# Fitting a minibinder to a periplasmic heavy metal sensor

The target, a periplasmic heavy metal sensor from Spirochaetia (possibly one domain of it): MKRFFKNRKILGFMAGLLTLGMLGTNCGRGHWHSQKDPAEMAEKVTDRLADKLDLDESQETETKKLVLEIIESGKELRNHRKDMIGELEKQFASSEFDPASLNQMSEKSEAEFKKFRVTVVQNMGKFHALLTDEQKREAAEYLGEVKERFHR

The starting design, a 71-residue minibinder: SPDERVAELAEELLDLAFDDEAEAEPDYGERVASLADELSEAAEDGSPMSQEIAGFVILVSLLAADLPDSQ

Backbone model:
């Protein structure tokens, strides 16, 4: 039961991880990081995690893979959302409206959201599993500092 | 709308957090923290999804910018 509540109590953290892939529900312009190489972004995040938690070389290599998977999954989600918006624009400019095409794209969009959320949760679990007990405590302290700074 | 402002601030904060040139500037940490504060404040009036987006973007951005630095 306590472990059950632990998963529910990190909703803010999990939802925050979802934002990396959602790329603005109203503004899919991609001005932020969308033009950067995903591998470079994963390296920066991983380097910061390695410094804060004293990750060894093996942990760092695995962490980079996990972070990169999240970033790539978010890029796929963002690209599909851009396609959906483009299709909607095309349909309104047309003399005929094709609801079947939009429904199919909407169903795919929901599936991509779910896939991204699953990737984030699974990779958070894998990251946690590669940490020592001391590193887990350090990670919790960092999250606590962030929470205290922003009341979230 | 509050949700639109959350999306705009989230984009700005991520752009700053991953901007290597800005990172070299002496006021970088203050700029990141200031945007994070604005985003957090805007999210209080936003939908639950916008609040969750704000939380993640703040966390990732502080991590990428190496903040807080154990104050």

The site was largely helical. At the start, binder helix 4 lay against hydrophobic target residues including Leu49, Tyr142, Leu143, Val146 and Phe150. Helix 1 reached the target's Trp32, Met41 and Val45, while acidic residues in helix 2 paired with its Lys36, Lys44 and Arg48.

All structures and effects here were computed, with outcomes judged from interface scores rather than experiments. Each round applied several swaps to the current lead, meaning the best design so far, and was compared with it.

## Helix 1 and the surrounding contacts

Round 1 combined p.Glu11Gln and p.Ala36Phe, and was predicted to diminish binding sharply. Binder Glu11 had only grazed target His31, while Ala36, in helix 3, had rested on target Phe150. The variant could not be placed reliably, but a phenyl ring may have crowded a spot that suited a methyl group.

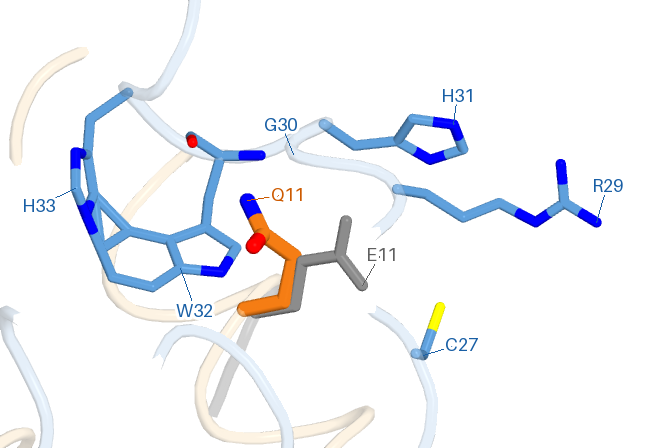
The p.Glu11Gln swap near target His31 and Trp32, overlaid on the earlier pose, with the old side chain gray, the new one orange and target residues blue. These views use one predicted model apiece and draw its polar contacts as dashes; the discussion ignores those that don't recur across predictions.

In round 2, p.Asp15Tyr, p.Asp19Glu, p.Leu62Phe and p.Ala65Ile were expected to hurt badly. Binder Asp15 had touched target Trp32, and Leu62 had met target Val146 and Phe150; the other two had no stable contacts. With no trustworthy model of the new complex, the cause stayed open.

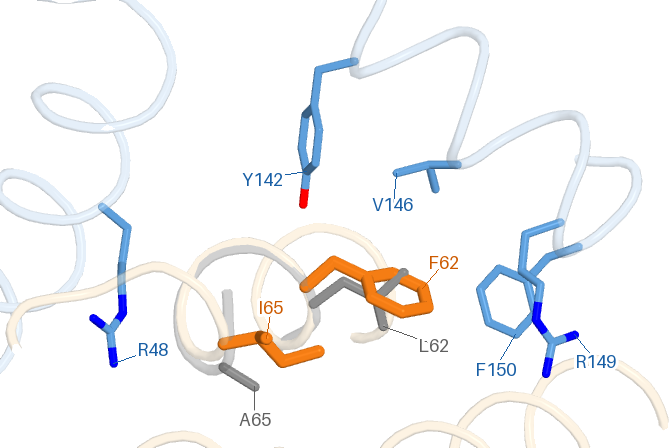
The p.Leu62Phe and p.Ala65Ile swaps on the earlier pose, with target Arg48, Val146 and Phe150.

Round 3 brought p.Glu11Phe, p.Asp15Leu, p.Asp66Asn and p.Pro68Leu, a set that was inferior by the score. Its placement was uncertain. It removed three negative charges, including binder Asp66's salt bridge to target Lys52, and replaced the proline that had leaned on target Tyr142. Either loss could have mattered.

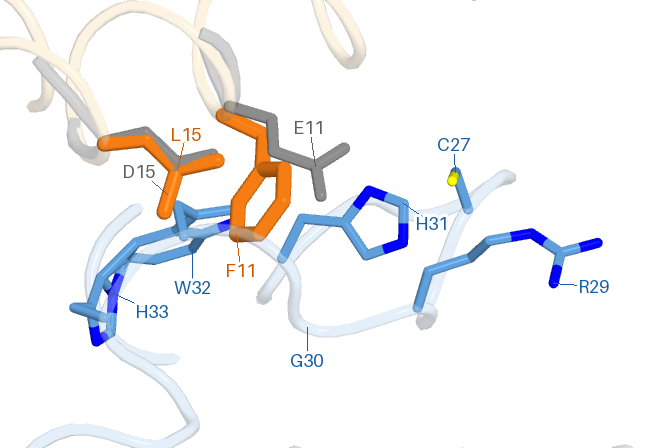
The p.Glu11Phe and p.Asp15Leu swaps on the earlier pose, beside target His31, Trp32 and His33.

The round 4 pair, p.Leu14Val and p.Ala65Lys, was predicted to diminish binding. No dependable pose emerged. The shorter valine may not have reached target Trp32 as binder Leu14 had, and the lysine, at a position without a steady partner, added positive charge near a basic surface.

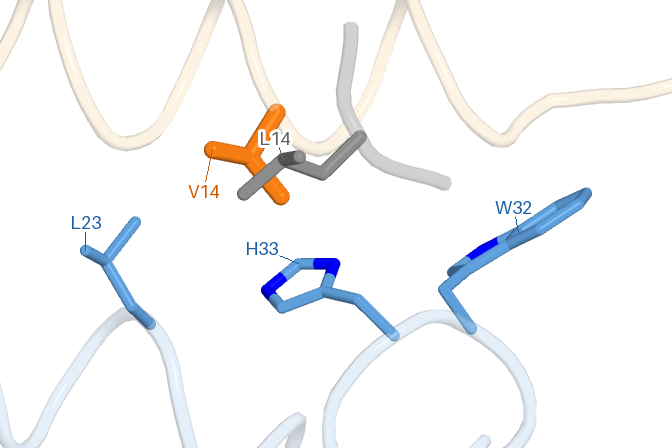
The p.Leu14Val swap with target Leu23, Trp32 and His33.

Round 5 tried p.Glu11Asn, p.Phe18Tyr, p.Ala36Phe and p.Ile53Asn, and was far inferior by the score, with no settled placement. Binder Phe18 had nestled among target Lys36, Met41, Lys44 and Val45, and Ile53 against target Thr19, so two greasy contacts became more polar. The swap at 36 repeated one from round 1, again with companions.

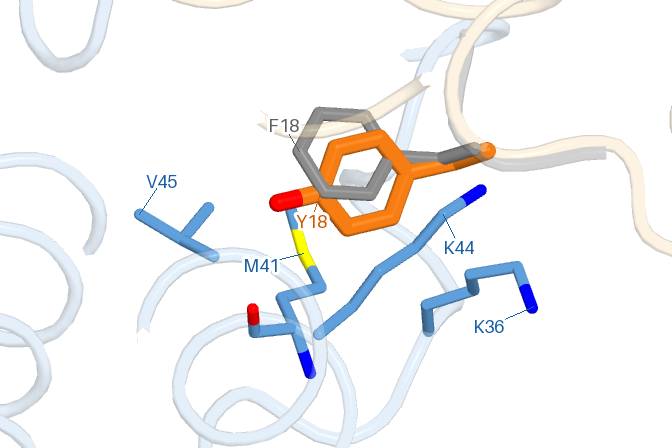
The p.Phe18Tyr swap on the earlier pose, among target Lys36, Met41, Lys44 and Val45.

## Helices 3 and 4 near the target's Tyr142 and Phe150

For round 6, p.Ala33Arg and p.Leu62Phe together were predicted to boost binding, and the variant became the current lead. Binder Phe62 kept leucine's contacts with target Val146 and Phe150 and added Arg149, plausibly because a broad ring can cover both hydrophobic groups and an arginine's flank. The pose shifted, bringing binder Pro68 against target Glu145.

Binder Ala33 had hardly reached target Arg149 and Phe150. Its replacement put a positive charge near Arg149, which offered no obvious benefit. Phe62 had also appeared in round 2, so its outcome evidently depended on the accompanying swaps.

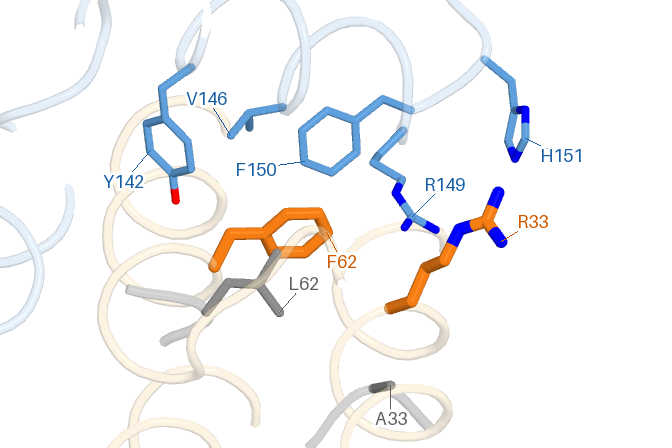
The p.Leu62Phe and p.Ala33Arg swaps beside target Val146, Arg149 and Phe150.

Round 7, with p.Arg33Lys, p.Leu63Phe and p.Asp66Ala, was expected to hurt severely and gave no reliable complex. Binder Leu63 had sat among target Arg48, Leu49, Lys52 and Tyr142, perhaps too tight a space for a ring. Alanine could not keep Asp66's salt bridge to target Lys52, and lysine at 33 retained the positive charge.

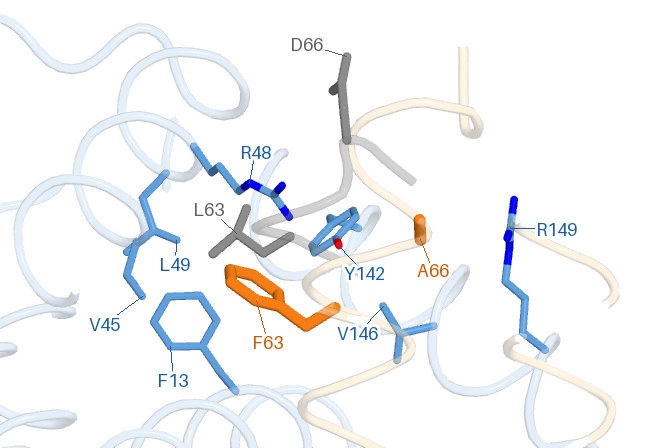
The p.Leu63Phe and p.Asp66Ala swaps with target Arg48, Leu49 and Tyr142.

A steep drop in binding was predicted for round 8's p.Glu8Gly and p.Leu63Asn. The binder's position was unresolved. Asparagine offered a polar amide where leucine had met target Leu49 and Tyr142. Binder Glu8 had no regular partner, but glycine could have loosened helix 1.

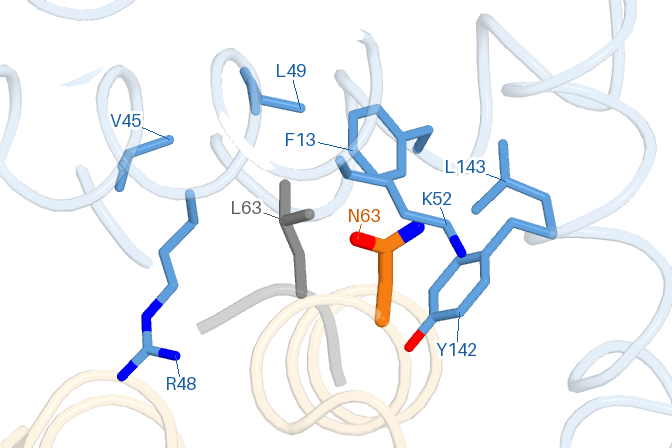
The p.Leu63Asn swap among target Arg48, Leu49, Lys52 and Tyr142.

Round 9 made p.Ala36Ser, p.Val57Pro and p.Val60Ala, and came out far inferior by the score. Binder Ala36 had touched target Phe150, Val60 had brushed target Val45, and Val57 by then lacked a steady contact. No convincing pose was found, though a proline in the middle of helix 4 could have bent the main contact helix.

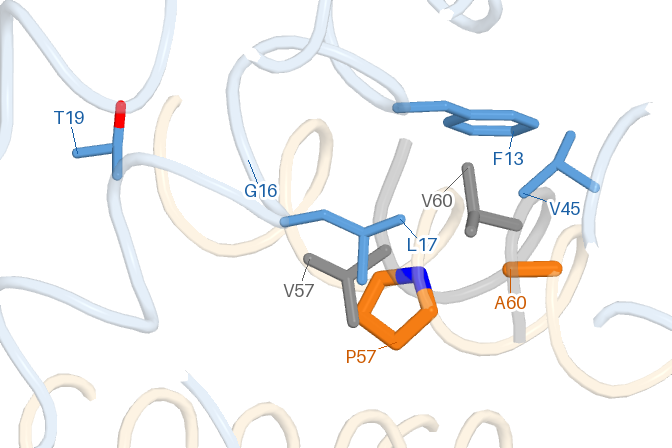
The p.Val60Ala and p.Val57Pro swaps near target Phe13, Thr19 and Val45.

In round 10, p.Glu4Met, p.Leu63Ile and p.Ser70Asp were expected to help, and all three were carried forward. As the pose moved, binder Ile63 traded leucine's contacts with target Arg48 and Lys52 for Val45. It kept Leu49, Tyr142 and the backbone hydrogen bond to Tyr142.

Alongside rounds 7 and 8, this suggested that the spot suited a medium-sized aliphatic side chain. Binder positions 4 and 70 had no stable contacts before or after, although indirect effects could not be excluded.

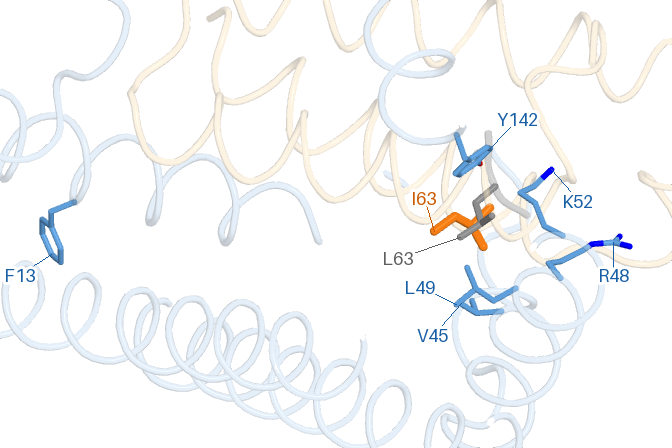
The p.Leu63Ile swap among target Val45, Leu49 and Tyr142.

## The charged rim and the middle of helix 4

Round 11 introduced p.Asp20Tyr, p.Glu23Lys, p.Pro48Thr and p.Val60Ile, which were predicted to diminish binding greatly. Binder Asp20 had formed salt bridges with target Lys36 and Lys44, whereas tyrosine merely lay against Lys44. Binder Glu23 had paired with target Lys44 and Arg48; lysine instead set a like charge beside Arg48.

Binder Thr48 lost proline's contact with target Phe5, and Ile60 still only skimmed target Val45. The shifted pose gained salt bridges from binder Asp66 and Asp69 but lost one from Asp37, along with helix 1 contacts to target Lys44. Stripping acids from this basic patch was a likely cost.

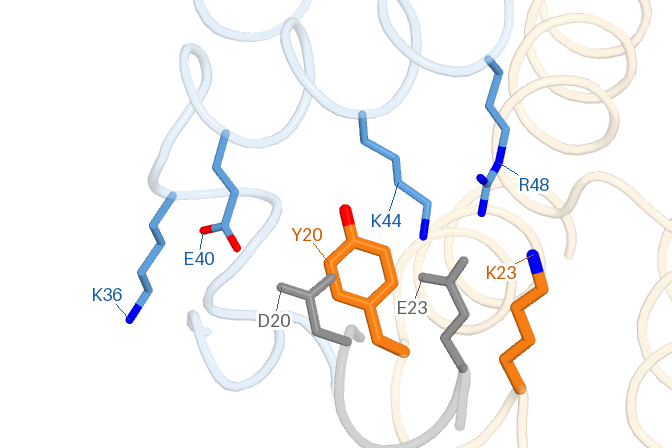
The p.Asp20Tyr and p.Glu23Lys swaps facing target Lys36, Lys44 and Arg48.

Round 12's p.Glu11Asp, p.Asp37Glu, p.Phe56Arg and p.Leu67Val were much inferior by the score. In the current lead, binder Phe56 lay against target Ile70, Phe116 and Val120. Arginine sat instead by target Ala15, Leu18 and Thr19, close to the like charge of Arg117, suggesting that the hydrophobic cluster did not suit a cation.

Binder Glu37 lost aspartate's salt bridge to target Arg149, and Val67 lost the backbone hydrogen bond to target Tyr142. Binder Asp11 exchanged target Asn26 and Arg81 for salt bridges with Arg78 and Lys82. The rearrangement also pulled binder Ile63 off target Val45 and Leu49.

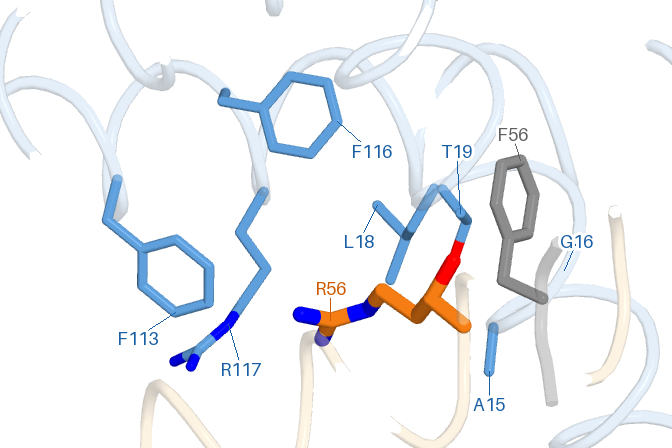
The p.Phe56Arg swap with target Ala15, Thr19, Phe116 and Arg117.

## Binder position 52 and the target's Phe113 and Arg117

Round 13 combined p.Glu12Met, p.Asp37Phe, p.Ser47Leu and p.Glu52Val, and was expected to hurt considerably. Binder Glu52 had lain along target Phe113 while pairing with Arg117, and Asp37 had paired with target Arg149. Neither replacement could form a salt bridge. Positions 12 and 47 had made little or no contact, and the variant's pose was uncertain.

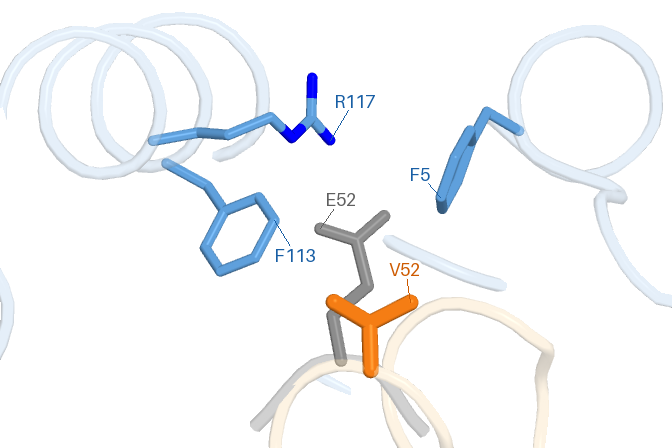
The p.Glu52Val swap on the earlier pose, near target Phe5, Phe113 and Arg117.

With p.Glu12Asp, p.Glu52Ile and p.Leu59Val, round 14 was predicted to diminish binding heavily. It yielded no credible placement. Isoleucine offered hydrophobic surface but no charge for target Arg117, and valine may have fallen short of target Leu143, which binder Leu59 had touched.

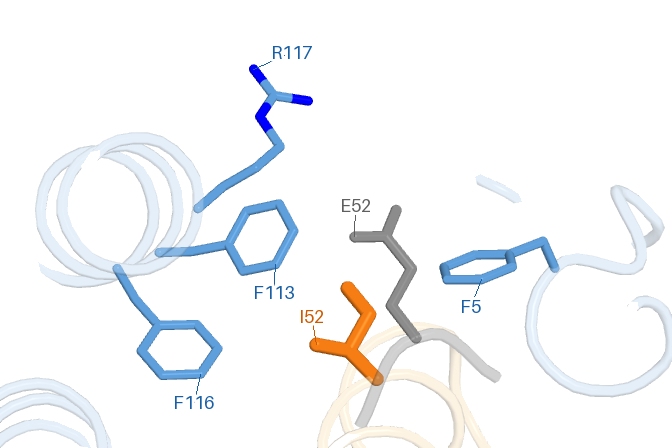
The p.Glu52Ile swap beside target Phe113, Phe116 and Arg117.

Round 15 tested p.Asp15Asn, p.Glu52Val, p.Ala64Trp and p.Asp66Tyr, and was far inferior by the score, again without a dependable model. Binder Asp15 had only grazed target His33 and Ser34, but the acids pairing with target Arg117 and Lys52 were both gone. Tryptophan also added bulk where binder Ala64 had fitted against target Lys44 and Arg48.

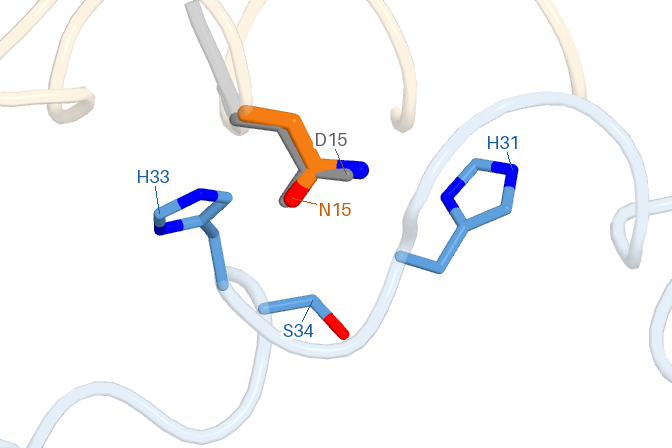
The p.Asp15Asn swap on the earlier pose, near target His31, His33 and Ser34.

In round 16, p.Ala17Gly, p.Ser47Arg and p.Glu52Asp were expected to hurt a great deal. The pose was unresolved. Aspartate kept the charge at 52 but may have been too short to span target Phe113 and Arg117. Glycine could also have unsettled binder Ala17's backbone hydrogen bond to target Lys44, while arginine was large for a loop position that had skimmed target Gly12.

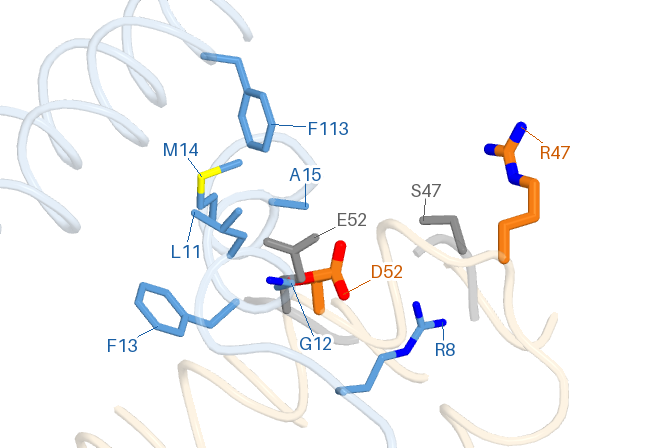
The p.Glu52Asp and p.Ser47Arg swaps with target Arg8, Gly12 and Phe113.

A large loss of binding was predicted for round 17, which made p.Met4Glu, p.Glu23Gln, p.Glu52Met and p.Ala64Ile. No reliable pose resulted. Methionine had length without charge, so all the replacements at 52 fitted the idea that both were needed, though none was tested alone. Glutamine also neutralized binder Glu23 opposite target Lys44 and Arg48, and isoleucine enlarged the closely fitted Ala64.

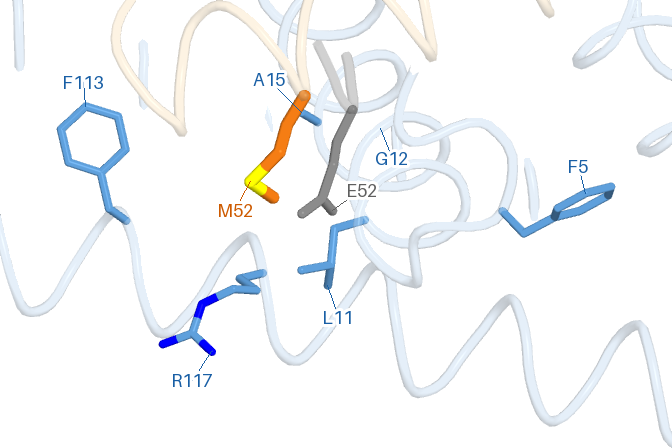
The p.Glu52Met swap near target Phe5, Phe113 and Arg117.

## Contacts across helices 1, 3 and 4

Round 18 brought p.Glu11Asp, p.Ser40Tyr, p.Met49Gln and p.Val60Leu, which were superior by the score and formed the new current lead. Binder Tyr40 kept serine's contact with target Phe150 and added a hydrogen bond to its backbone. Binder Leu60 rested on target Val45, which valine and isoleucine had only brushed, probably reflecting leucine's reach.

Binder Asp11 paired with target Arg78 instead of Asn26 and Arg81, and Gln49 touched target Phe113 as methionine had. The pose adjusted, adding target Val146 to binder Pro68's contacts. No single swap could claim the gain.

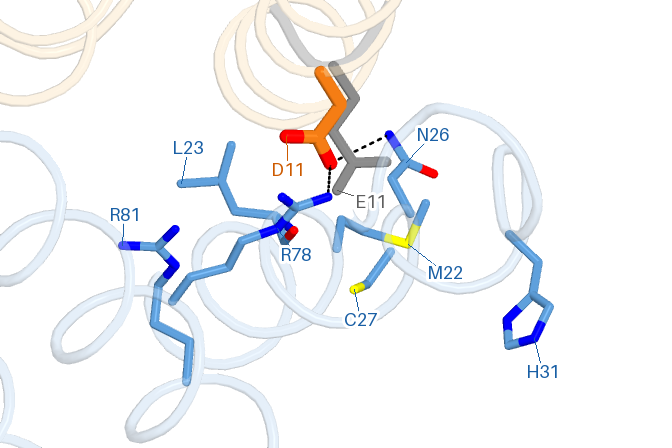
The p.Glu11Asp swap with target Asn26, Arg78 and Arg81.

For round 19, p.Ala10Ser, p.Phe56Tyr and p.Leu67Ala were predicted to diminish binding strongly. Binder Tyr56 left target Ile70, Phe116 and Val120 for the stretch from Ala15 to Thr19, much as arginine had, suggesting that the cluster disfavored polar groups. Binder Ala67 lost the backbone hydrogen bond to target Tyr142, and position 10 stayed out of contact. In the shifted pose, binder Ile53 left target Phe113 and Pro68 left target Glu145 and Val146.

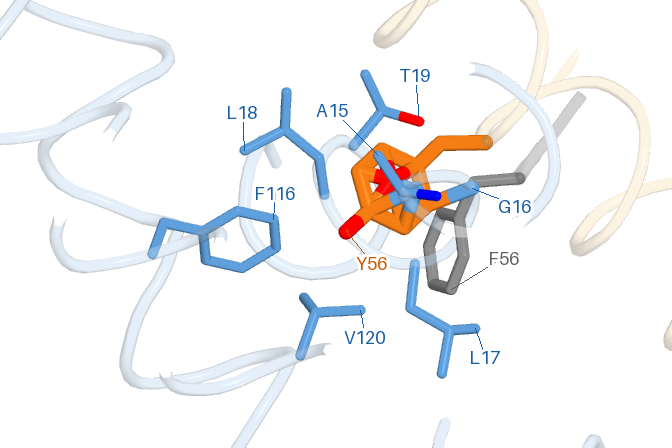
The p.Phe56Tyr swap with target Ala15, Thr19, Phe116 and Val120.

## The whole interface

The best design came from round 18 and also carried the swaps from rounds 6 and 10. It was far superior to the start by the score, with a confidently modelled interface.

Its sequence: SPDMRVAELADELLDLAFDDEAEAEPDYGERVRSLADELYEAAEDGSPQSQEIAGFVILLSFIAADLPDDQ

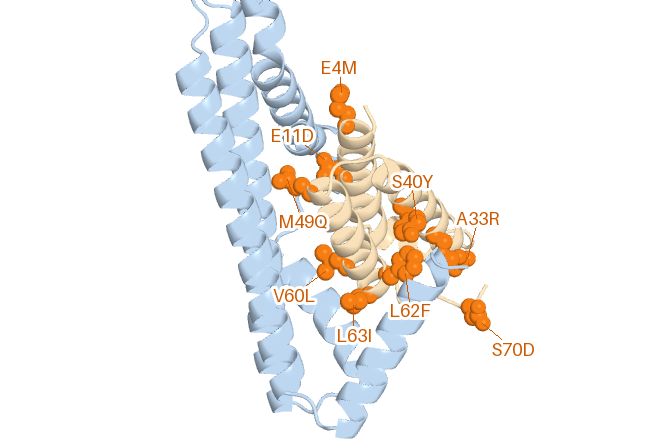
The final complex, with the target pale blue, the binder pale orange and side chains that differ from the start as orange spheres.

The predictions favored a hydrophobic face on binder helix 4: Phe56 against target Ile70, Phe116 and Val120, Leu59 against Leu143, Leu60 and Ile63 against Val45, and Phe62 against Val146, Arg149 and Phe150. Binder Phe18 and Tyr40 extended that surface, and Leu67 and Pro68 held the tail by target Tyr142.

Around this face, they favored acids opposite the target's basic residues: binder Asp11 with Arg78, Asp20 and Glu23 with the Lys36, Lys44 and Arg48 patch, Asp37 with Arg149, Glu52 with Arg117, and Asp66 with Lys52.

They disfavored designs that removed those acids, put polar groups at binder positions 56 or 63, added bulk at 36, 63 or 64, shortened Leu67, or placed proline mid-way along helix 4. Because every round changed several residues, each of these preferences remained an inference.